Student: The target is an anti-sigma factor antagonist from Bacillaceae.

Target sequence: MEEFVKVTKKRDGNVCTIYIDGFLDYSTIDPFTEEIISIEESVQQVIIDCSELEFIDSTGIGAIINLLHVSREKKFQIQLDGMNEAVKDLFQTIGLFEIMKSFNEGGN

Starting minibinder: DRGKVKQIKKEMRELIEKLKELKKIAGPEPKKVIDSAIEFLNKFIASGYSAAKLKIILQANQLLFDVLVVRVAKENQ

Backbone model:
Amino acid sequence: MEEFVKVTKKRDGNVCTIYIDGFLDYSTIDPFTEEIISIEESVQQVIIDCSELEFIDSTGIGAIINLLHVSREKKFQIQLDGMNEAVKDLFQTIGLFEIMKSFNEGGN
Amino acid sequence: DRGKVKQIKKEMRELIEKLKELKKIAGPEPKKVIDSAIEFLNKFIASGYSAAKLKIILQANQLLFDVLVVRVAKENQ
């Protein structure tokens, strides 16, 4: 396997944390997509821990946006943690943080 | 199957054209993201990926396009 991603999910009560280690891109998107699909109905908050996220492409960004839509459907809050400066700048450039605020506040 | 792959790749080419149109009115920072998306979509079109894989890629990039439209619209206010 040439993929350099490890996606793990850890649950603690009503909080589910998804850890992304490596590259979230077109070649590695499947594990992340699977973890989103499997989020249980009782989860109230999802934290995406980006502290080991090295690179993200347009497909990876789209998957995060998909998580925002799932969050409205399954009624949980989303938080992104640990982004490096390059990832943070990218998300700022596309207006992702503003959209996340709308999804979290516009719940219900 | 090969028919589903052809249809998904056609939709990817259509998305590329939408991105090119959006690029014409985008500021320098969103332009970089748009260019990257176009480059990767062309790579996906040339790939041997399955219909299921390509569909996930297409849907993710369609969602990114929607976000970029909002971002560029706000720039032009």

Tutor: The structures and binding effects here are all predictions, so experiments might show something different.

Student: Phe40, in the binder's second helix, rests against the target's Asp57. Would you keep the Phe40Val variant or drop it?

Tutor: Either way; predicted binding hardly shifts. Valine only grazes the target's Asp57, Ser58 and Thr59, and binder Tyr49 loses contact with target Tyr26. The large ring seems dispensable, but the starting sequence remains the best design so far.

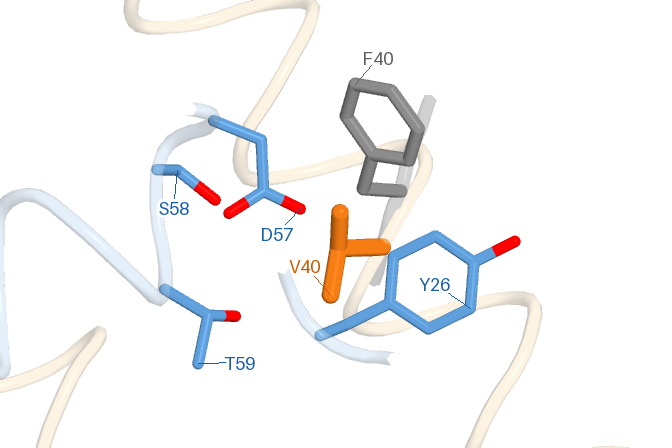
Phe40Val, with the old side chain in gray, the new one in orange, and target residues Tyr26, Asp57, Ser58 and Thr59 in blue. Each close-up shows one of several predicted models, with close polar atoms joined by dashes; the description keeps to bonds found in a majority of the models.

Student: Leu63, in the binder's third helix, lies against the target's Ile65 and Asn66. True or false: the Leu63Asn variant binds less tightly than the best design so far.

Tutor: True, it is predicted to bind less tightly, and it has no reliable bound arrangement. Asparagine is close to leucine in size but polar, so it probably makes a poor cover for the target's nonpolar Ile65.

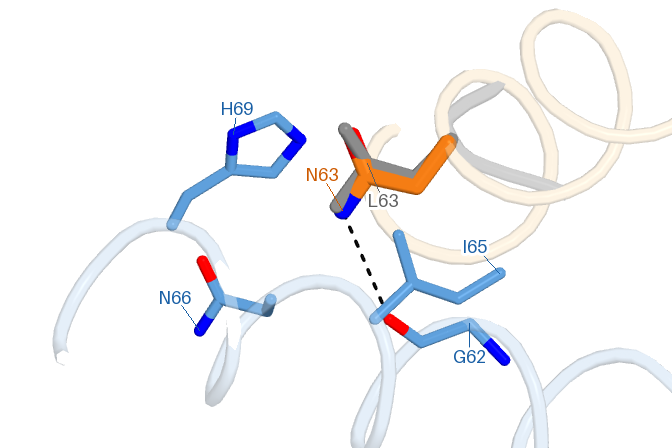
Leu63Asn beside the target's Gly62, Ile65, Asn66 and His69.

Student: Ile57, on that same binder helix, touches the target's Tyr26. After Ile57Met, does the binder bind more or less avidly?

Tutor: Less avidly, the prediction suggests. Its placement on the target is uncertain, so the new contacts are unknown. Both side chains are hydrophobic, but branched isoleucine may offer the ring a firmer surface than flexible methionine.

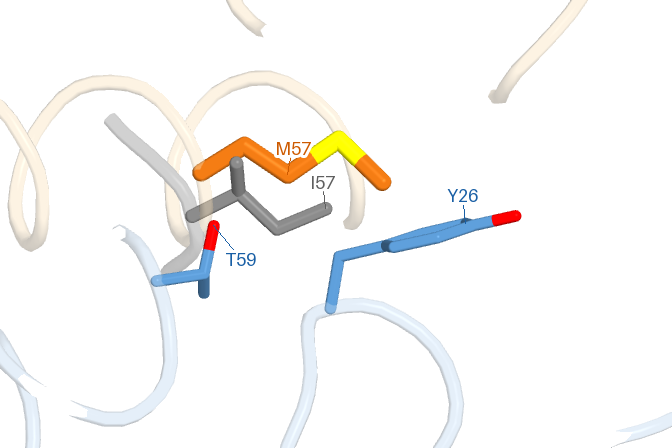
Ile57Met with the target's Tyr26 and Thr59.

Student: Phe44, in the binder's second helix, also meets the target's Tyr26. Does Phe44Val leave binding unchanged?

Tutor: No, predicted binding rises sharply, and this becomes the best design so far. Valine still touches Tyr26, while binder Phe40 reaches target Phe55. Binder Lys53 moves its hydrogen bond from the backbone of target Tyr26 to that of Ser27, and binder Leu68 loses its packing against target Ile94. A smaller side chain may let the target's Tyr26 loop settle more comfortably.

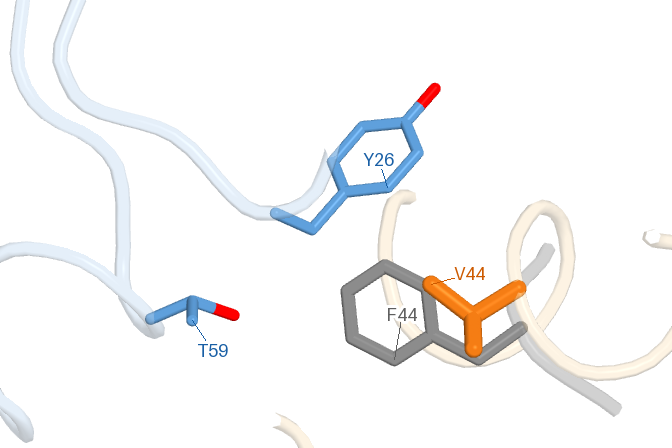
Phe44Val near the target's Tyr26 and Thr59.

Student: With Val44 in place, consider Tyr49, a binder loop residue leaning on the target's Tyr26. Would you keep Tyr49Phe or drop it?

Tutor: Drop it; modelled binding suffers. Phenylalanine still leans on Tyr26, so the contacts don't explain why removing the hydroxyl matters.

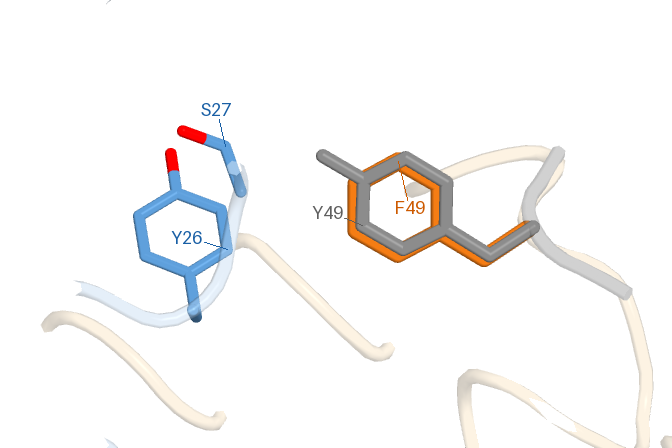
Tyr49Phe alongside the target's Tyr26 and Ser27.

Student: Ala60, in the binder's third helix, sits against the target's Thr59 and Gly62. True or false: the Ala60Asn variant binds less tightly than the best design so far.

Tutor: False; it is predicted to bind far more tightly, so Asn60 is carried forward. It retains those contacts and hydrogen-bonds to the backbone of target Ala63. Binder Leu63 and Leu64 gain contact with target Gly62 and Ile94 respectively, though binder Phe40 and Lys43 lose some packing. Glycine has no side chain, which probably leaves room for an amide to approach the target helix.

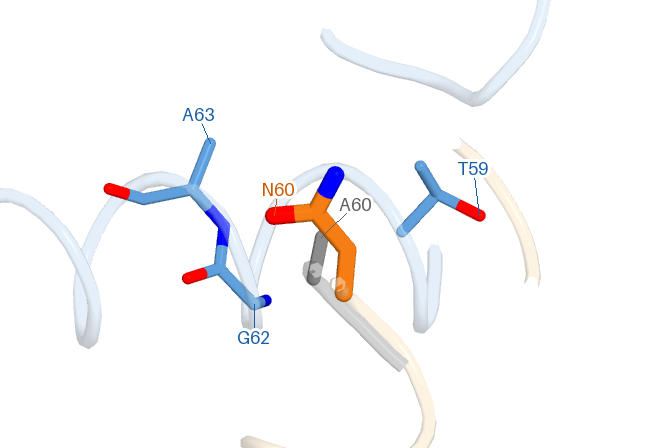
Ala60Asn with the target's Thr59, Gly62 and Ala63.

Student: Glu29, in the binder's second helix, just brushes the target's Thr93. After Glu29Ala, is binding more or less avid?

Tutor: Apparently neither; computed binding looks unchanged. Alanine also only brushes Thr93, suggesting that the glutamate contributes little. Glu29 stays.

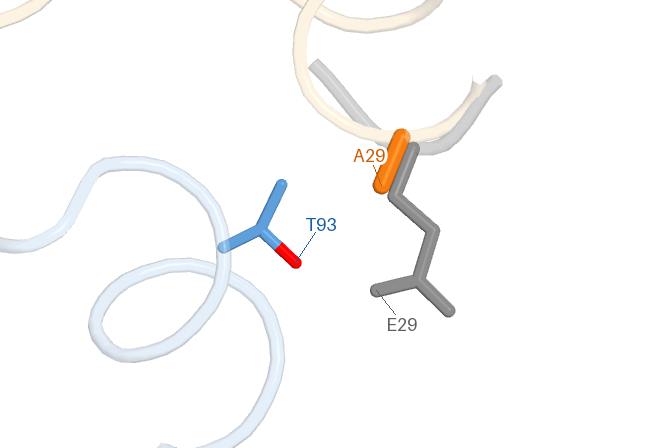
Glu29Ala near the target's Thr93.

Student: In the best design so far, Leu68 of the binder's third helix is back against the target's Ile94. Does Leu68Gln leave binding unchanged?

Tutor: No, predicted binding falls steeply, and no dependable complex emerges. A polar amide beside that isoleucine would probably give up hydrogen bonds to water without finding replacements.

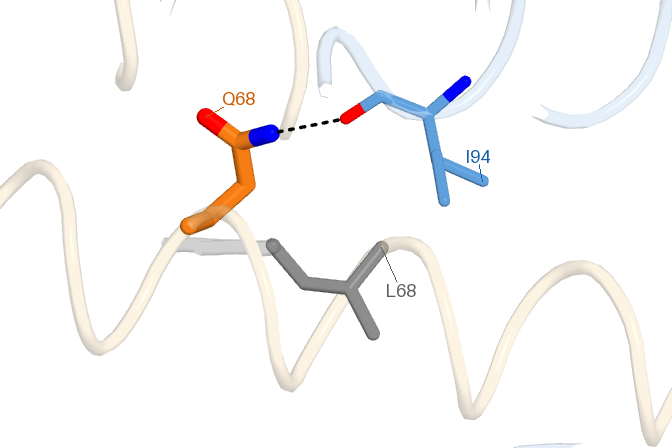
Leu68Gln beside the target's Ile94.

Student: Leu68Lys replaces the same leucine next to the target's Ile94. Would you keep that variant or drop it?

Tutor: Drop it; binding is expected to suffer badly, and the binder's position is again unclear. Lysine has a long hydrocarbon stem, but its charged tip is probably costly beside this nonpolar patch.

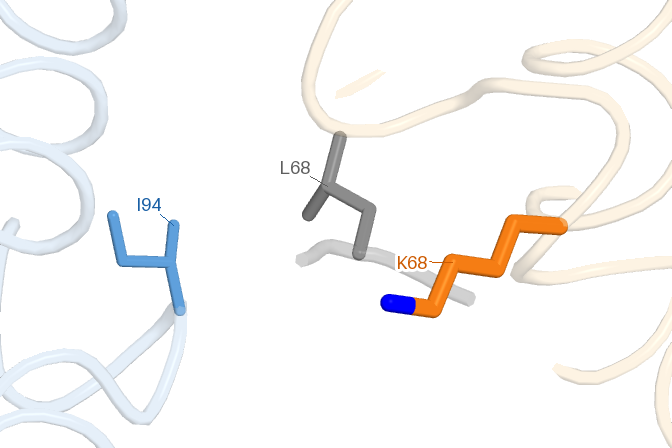
Leu68Lys laid onto the earlier design's pose, with the target's Ile94.

Student: Lys6, in the binder's first helix, makes no lasting contact with the target. True or false: the Lys6Arg variant binds less tightly than the best design so far.

Tutor: False; predicted binding is roughly equal. Arginine finds no consistent partner either, as seems natural for a substitution that preserves charge away from the interface. Lys6 stays.

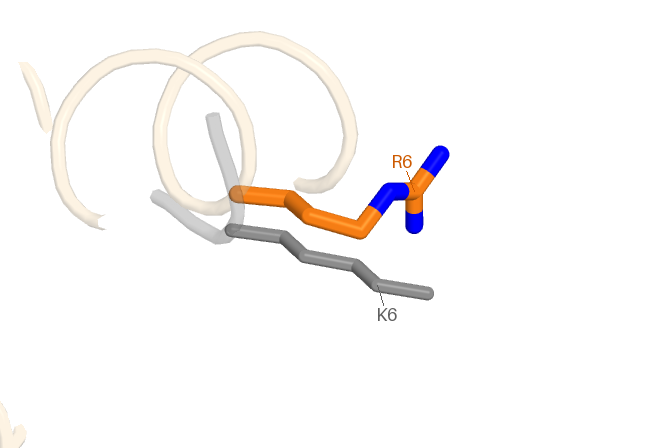
Lys6Arg, with no target residue close enough to be drawn.

Student: Leu64, in the binder's third helix, contacts the target's Ser58 and Ile94. After Leu64Val, does the binder hold on more or less avidly?

Tutor: Much less avidly, according to the prediction. Valine touches the target's Ser58 and Ile61 but misses Ile94. Binder Asn60 shifts its hydrogen bond from the backbone of target Ala63 to that of Thr59, and binder Leu63 leaves target Gly62. Valine is probably too short to span this site, and its branching near the backbone suits a helix less well.

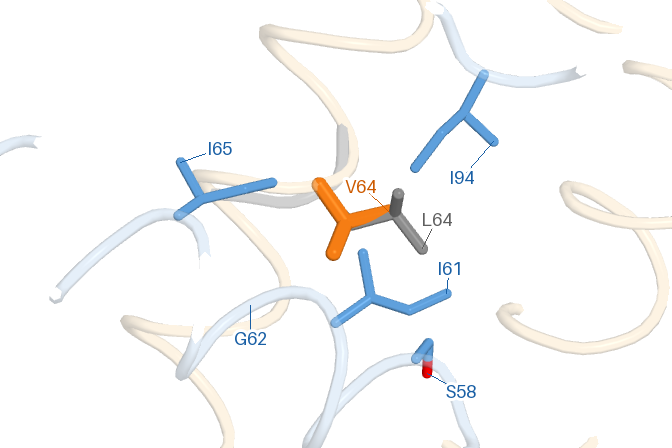
Leu64Val among the target's Ser58, Ile61, Gly62, Ile65 and Ile94.

Student: Does Leu64Pro, replacing that same leucine between the target's Ser58 and Ile94, leave binding unchanged?

Tutor: No, computed binding drops a long way, with no trustworthy picture of the contacts. Proline lacks the backbone hydrogen needed for helical hydrogen bonding, so it likely distorts the binder's main contact helix as well as removing leucine's reach.

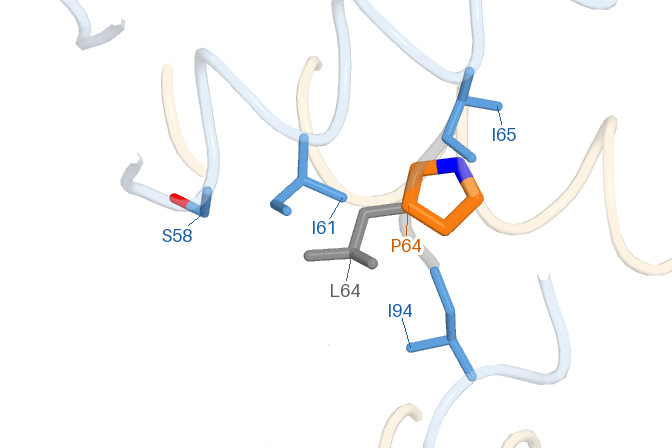
Leu64Pro with the target's Ser58, Ile61, Ile65 and Ile94.

Student: And Leu64Lys, again where leucine meets the target's Ser58 and Ile94: keep it or drop it?

Tutor: Drop it; predicted binding is far weaker, and the variant cannot be placed with confidence. Lysine has the length, but would probably bury a charge among the target's isoleucines. Together, these substitutions suggest that position 64 needs reach, nonpolar character and a regular helix.

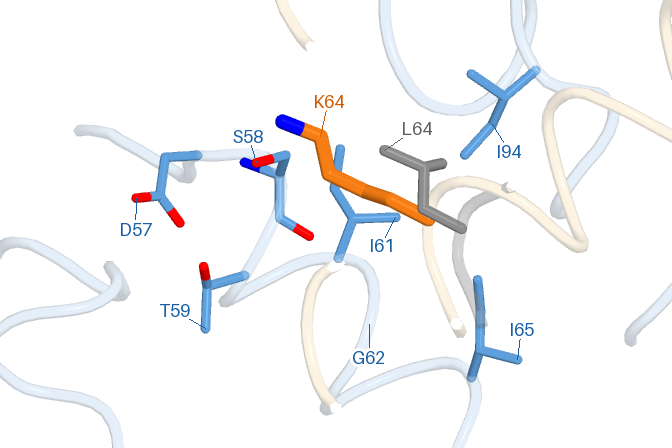
Leu64Lys laid onto the earlier design's pose, with target residues including Ser58, Ile61, Ile65 and Ile94.

Student: Back at binder Glu29, which skims the target's Thr93, true or false: the Glu29Arg variant binds less tightly than the best design so far.

Tutor: False; modelled binding is about equal, so Glu29 remains. Arginine does form a salt bridge with target Asp89 and a hydrogen bond to Thr93. Competition from water and the cost of restraining a long side chain may cancel their benefit.

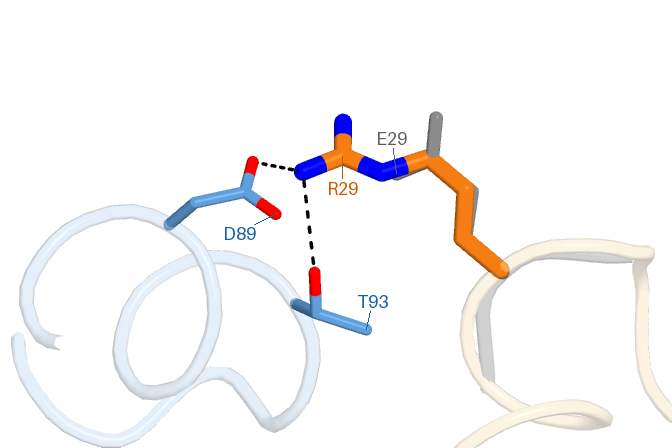
Glu29Arg with the target's Asp89 and Thr93.

Student: The binder's Phe40 now lies against the target's Tyr26. After Phe40Val in this background, is binding more or less avid?

Tutor: More avid, by the prediction, making this the best design so far. Val40 contacts the target's Tyr26 and Asp57, and binder Val44 regains contact with Tyr26. Binder Lys53, which had returned to the backbone of target Tyr26, bonds to that of Ser27 again. Meanwhile binder Asn60 loses its hydrogen bond to target Ala63, and binder Leu63 parts from target Gly62. This substitution looks neutral in the starting design, so its benefit probably depends on Val44, Asn60 or both.

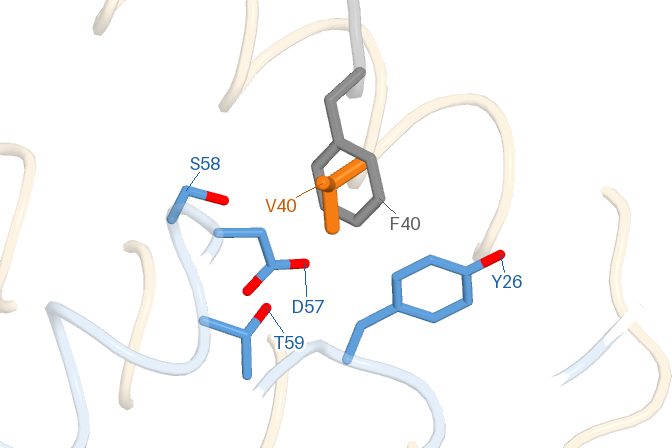
Phe40Val beside the target's Tyr26, Asp57, Ser58 and Thr59.

Student: Binder Val44 rests on the target's Tyr26. Does Val44Ala leave binding unchanged?

Tutor: Yes, predicted binding is essentially unchanged, and Val44 stays. Alanine has no persistent target contact. Binder Ile56 gains target Ile29, and at target Thr59, binder Asn60 bonds to the backbone while binder Ile57 loses contact. Avoiding phenylalanine's bulk at position 44 may matter more than touching Tyr26.

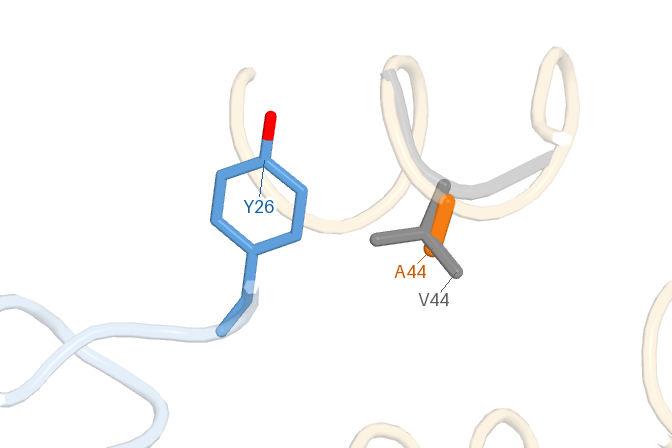
Val44Ala near the target's Tyr26.

Student: Binder Leu68 now only grazes the target's Ile94. Would you keep the Leu68His variant or drop it?

Tutor: Drop it; computed binding weakens. Histidine also grazes Ile94, and binder Ser36 and Arg71 gain hydrogen bonds to the target backbone. However, binder Leu63 and Leu64 lose target Ile65, and binder Val67 loses Ile94. A more polar residue here may unsettle the neighbouring hydrophobic packing.

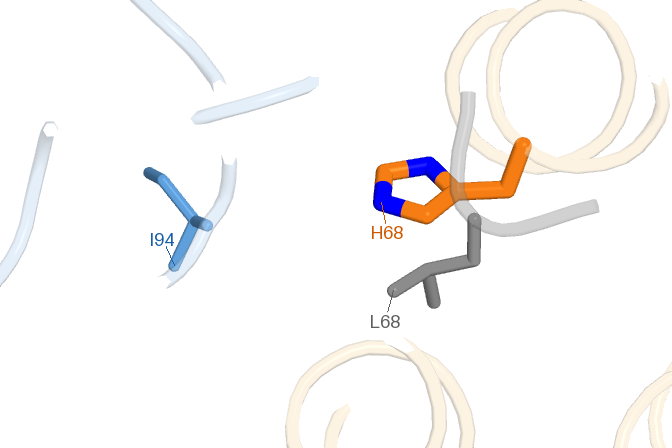
Leu68His beside the target's Ile94.

Student: Val33, in the binder's second helix, touches the target's Ile94. True or false: the Val33Ile variant binds less tightly than the best design so far.

Tutor: False; the two are predicted to bind about equally, so Val33 stays. Isoleucine meets the target's Leu90 and Thr93 instead, apparently an even trade.

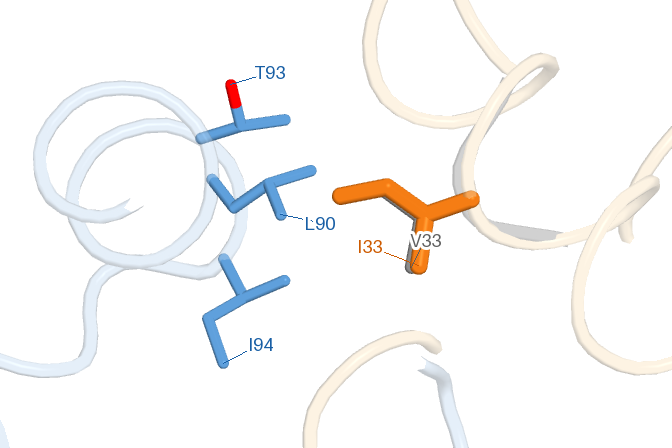
Val33Ile with the target's Leu90, Thr93 and Ile94.

Student: Ser36, on the same binder helix, lightly touches the target's Ser58. After Ser36His, does the binder bind more or less avidly?

Tutor: Apparently neither; modelled binding looks the same, and Ser36 is retained. Histidine lies against the target's Asp57 and Ser58, but covering these polar residues may only repay the cost of displacing their water.

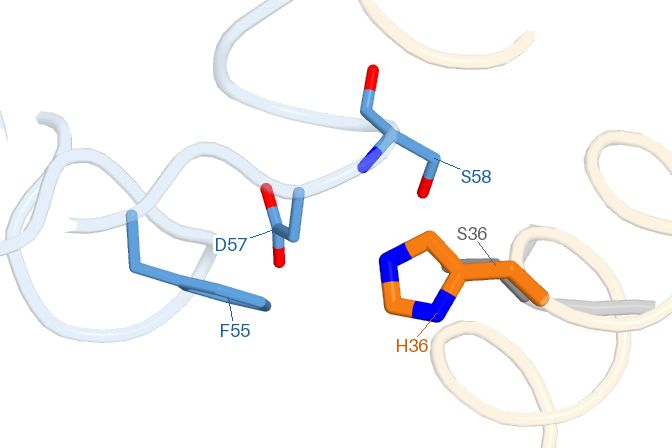
Ser36His near the target's Phe55, Asp57 and Ser58.

Student: Which design is best overall?

Tutor: The Phe40Val/Phe44Val/Ala60Asn variant, which has a confidently modelled interface and is predicted to bind far better than the start.

Its sequence: DRGKVKQIKKEMRELIEKLKELKKIAGPEPKKVIDSAIEVLNKVIASGYSAAKLKIILQNNQLLFDVLVVRVAKENQ

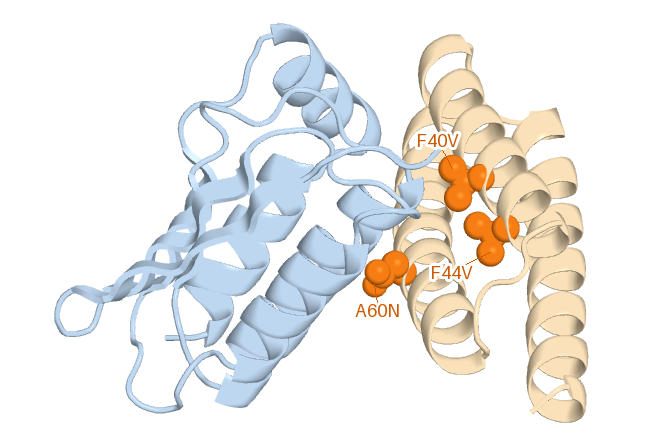
The whole final complex, with the target in pale blue, the binder in pale orange and the Phe40Val/Phe44Val/Ala60Asn side chains as orange spheres.

Student: So what does this target want from a binder?

Tutor: The predictions favor a helix that lays nonpolar side chains over the target's Ile65, Ile94 and Ile99. Binder Leu63, Leu64 and Val67 do this, with Val33 and Leu68 alongside. Leucine is preferred to every alternative tried at 63, 64 and 68, even though Leu68 ends up making little direct contact.

Around the target's Ser58 to Ala63, they favor compact amides. Binder Asn60 does much better than alanine, perhaps through fit, since its hydrogen bond comes and goes. Binder Asn61 hydrogen-bonds to target Ser58 and Thr59. Farther out, binder Lys53 pairs with target Asp30, and binder Arg71 bonds to the backbone of target Thr93, although no variant tests binder positions 53, 61, 67 or 71.

Around the target's Tyr26, they favor Ile57 and Tyr49 on the binder, a small side chain at 44, and valine at 40 once Val44 and Asn60 are present. They argue against phenylalanine at 44, valine or proline at 64, and polar or charged replacements for the leucines at 63, 64 and 68. Extra polar contacts from binder positions 29 and 36 bring no clear predicted gain.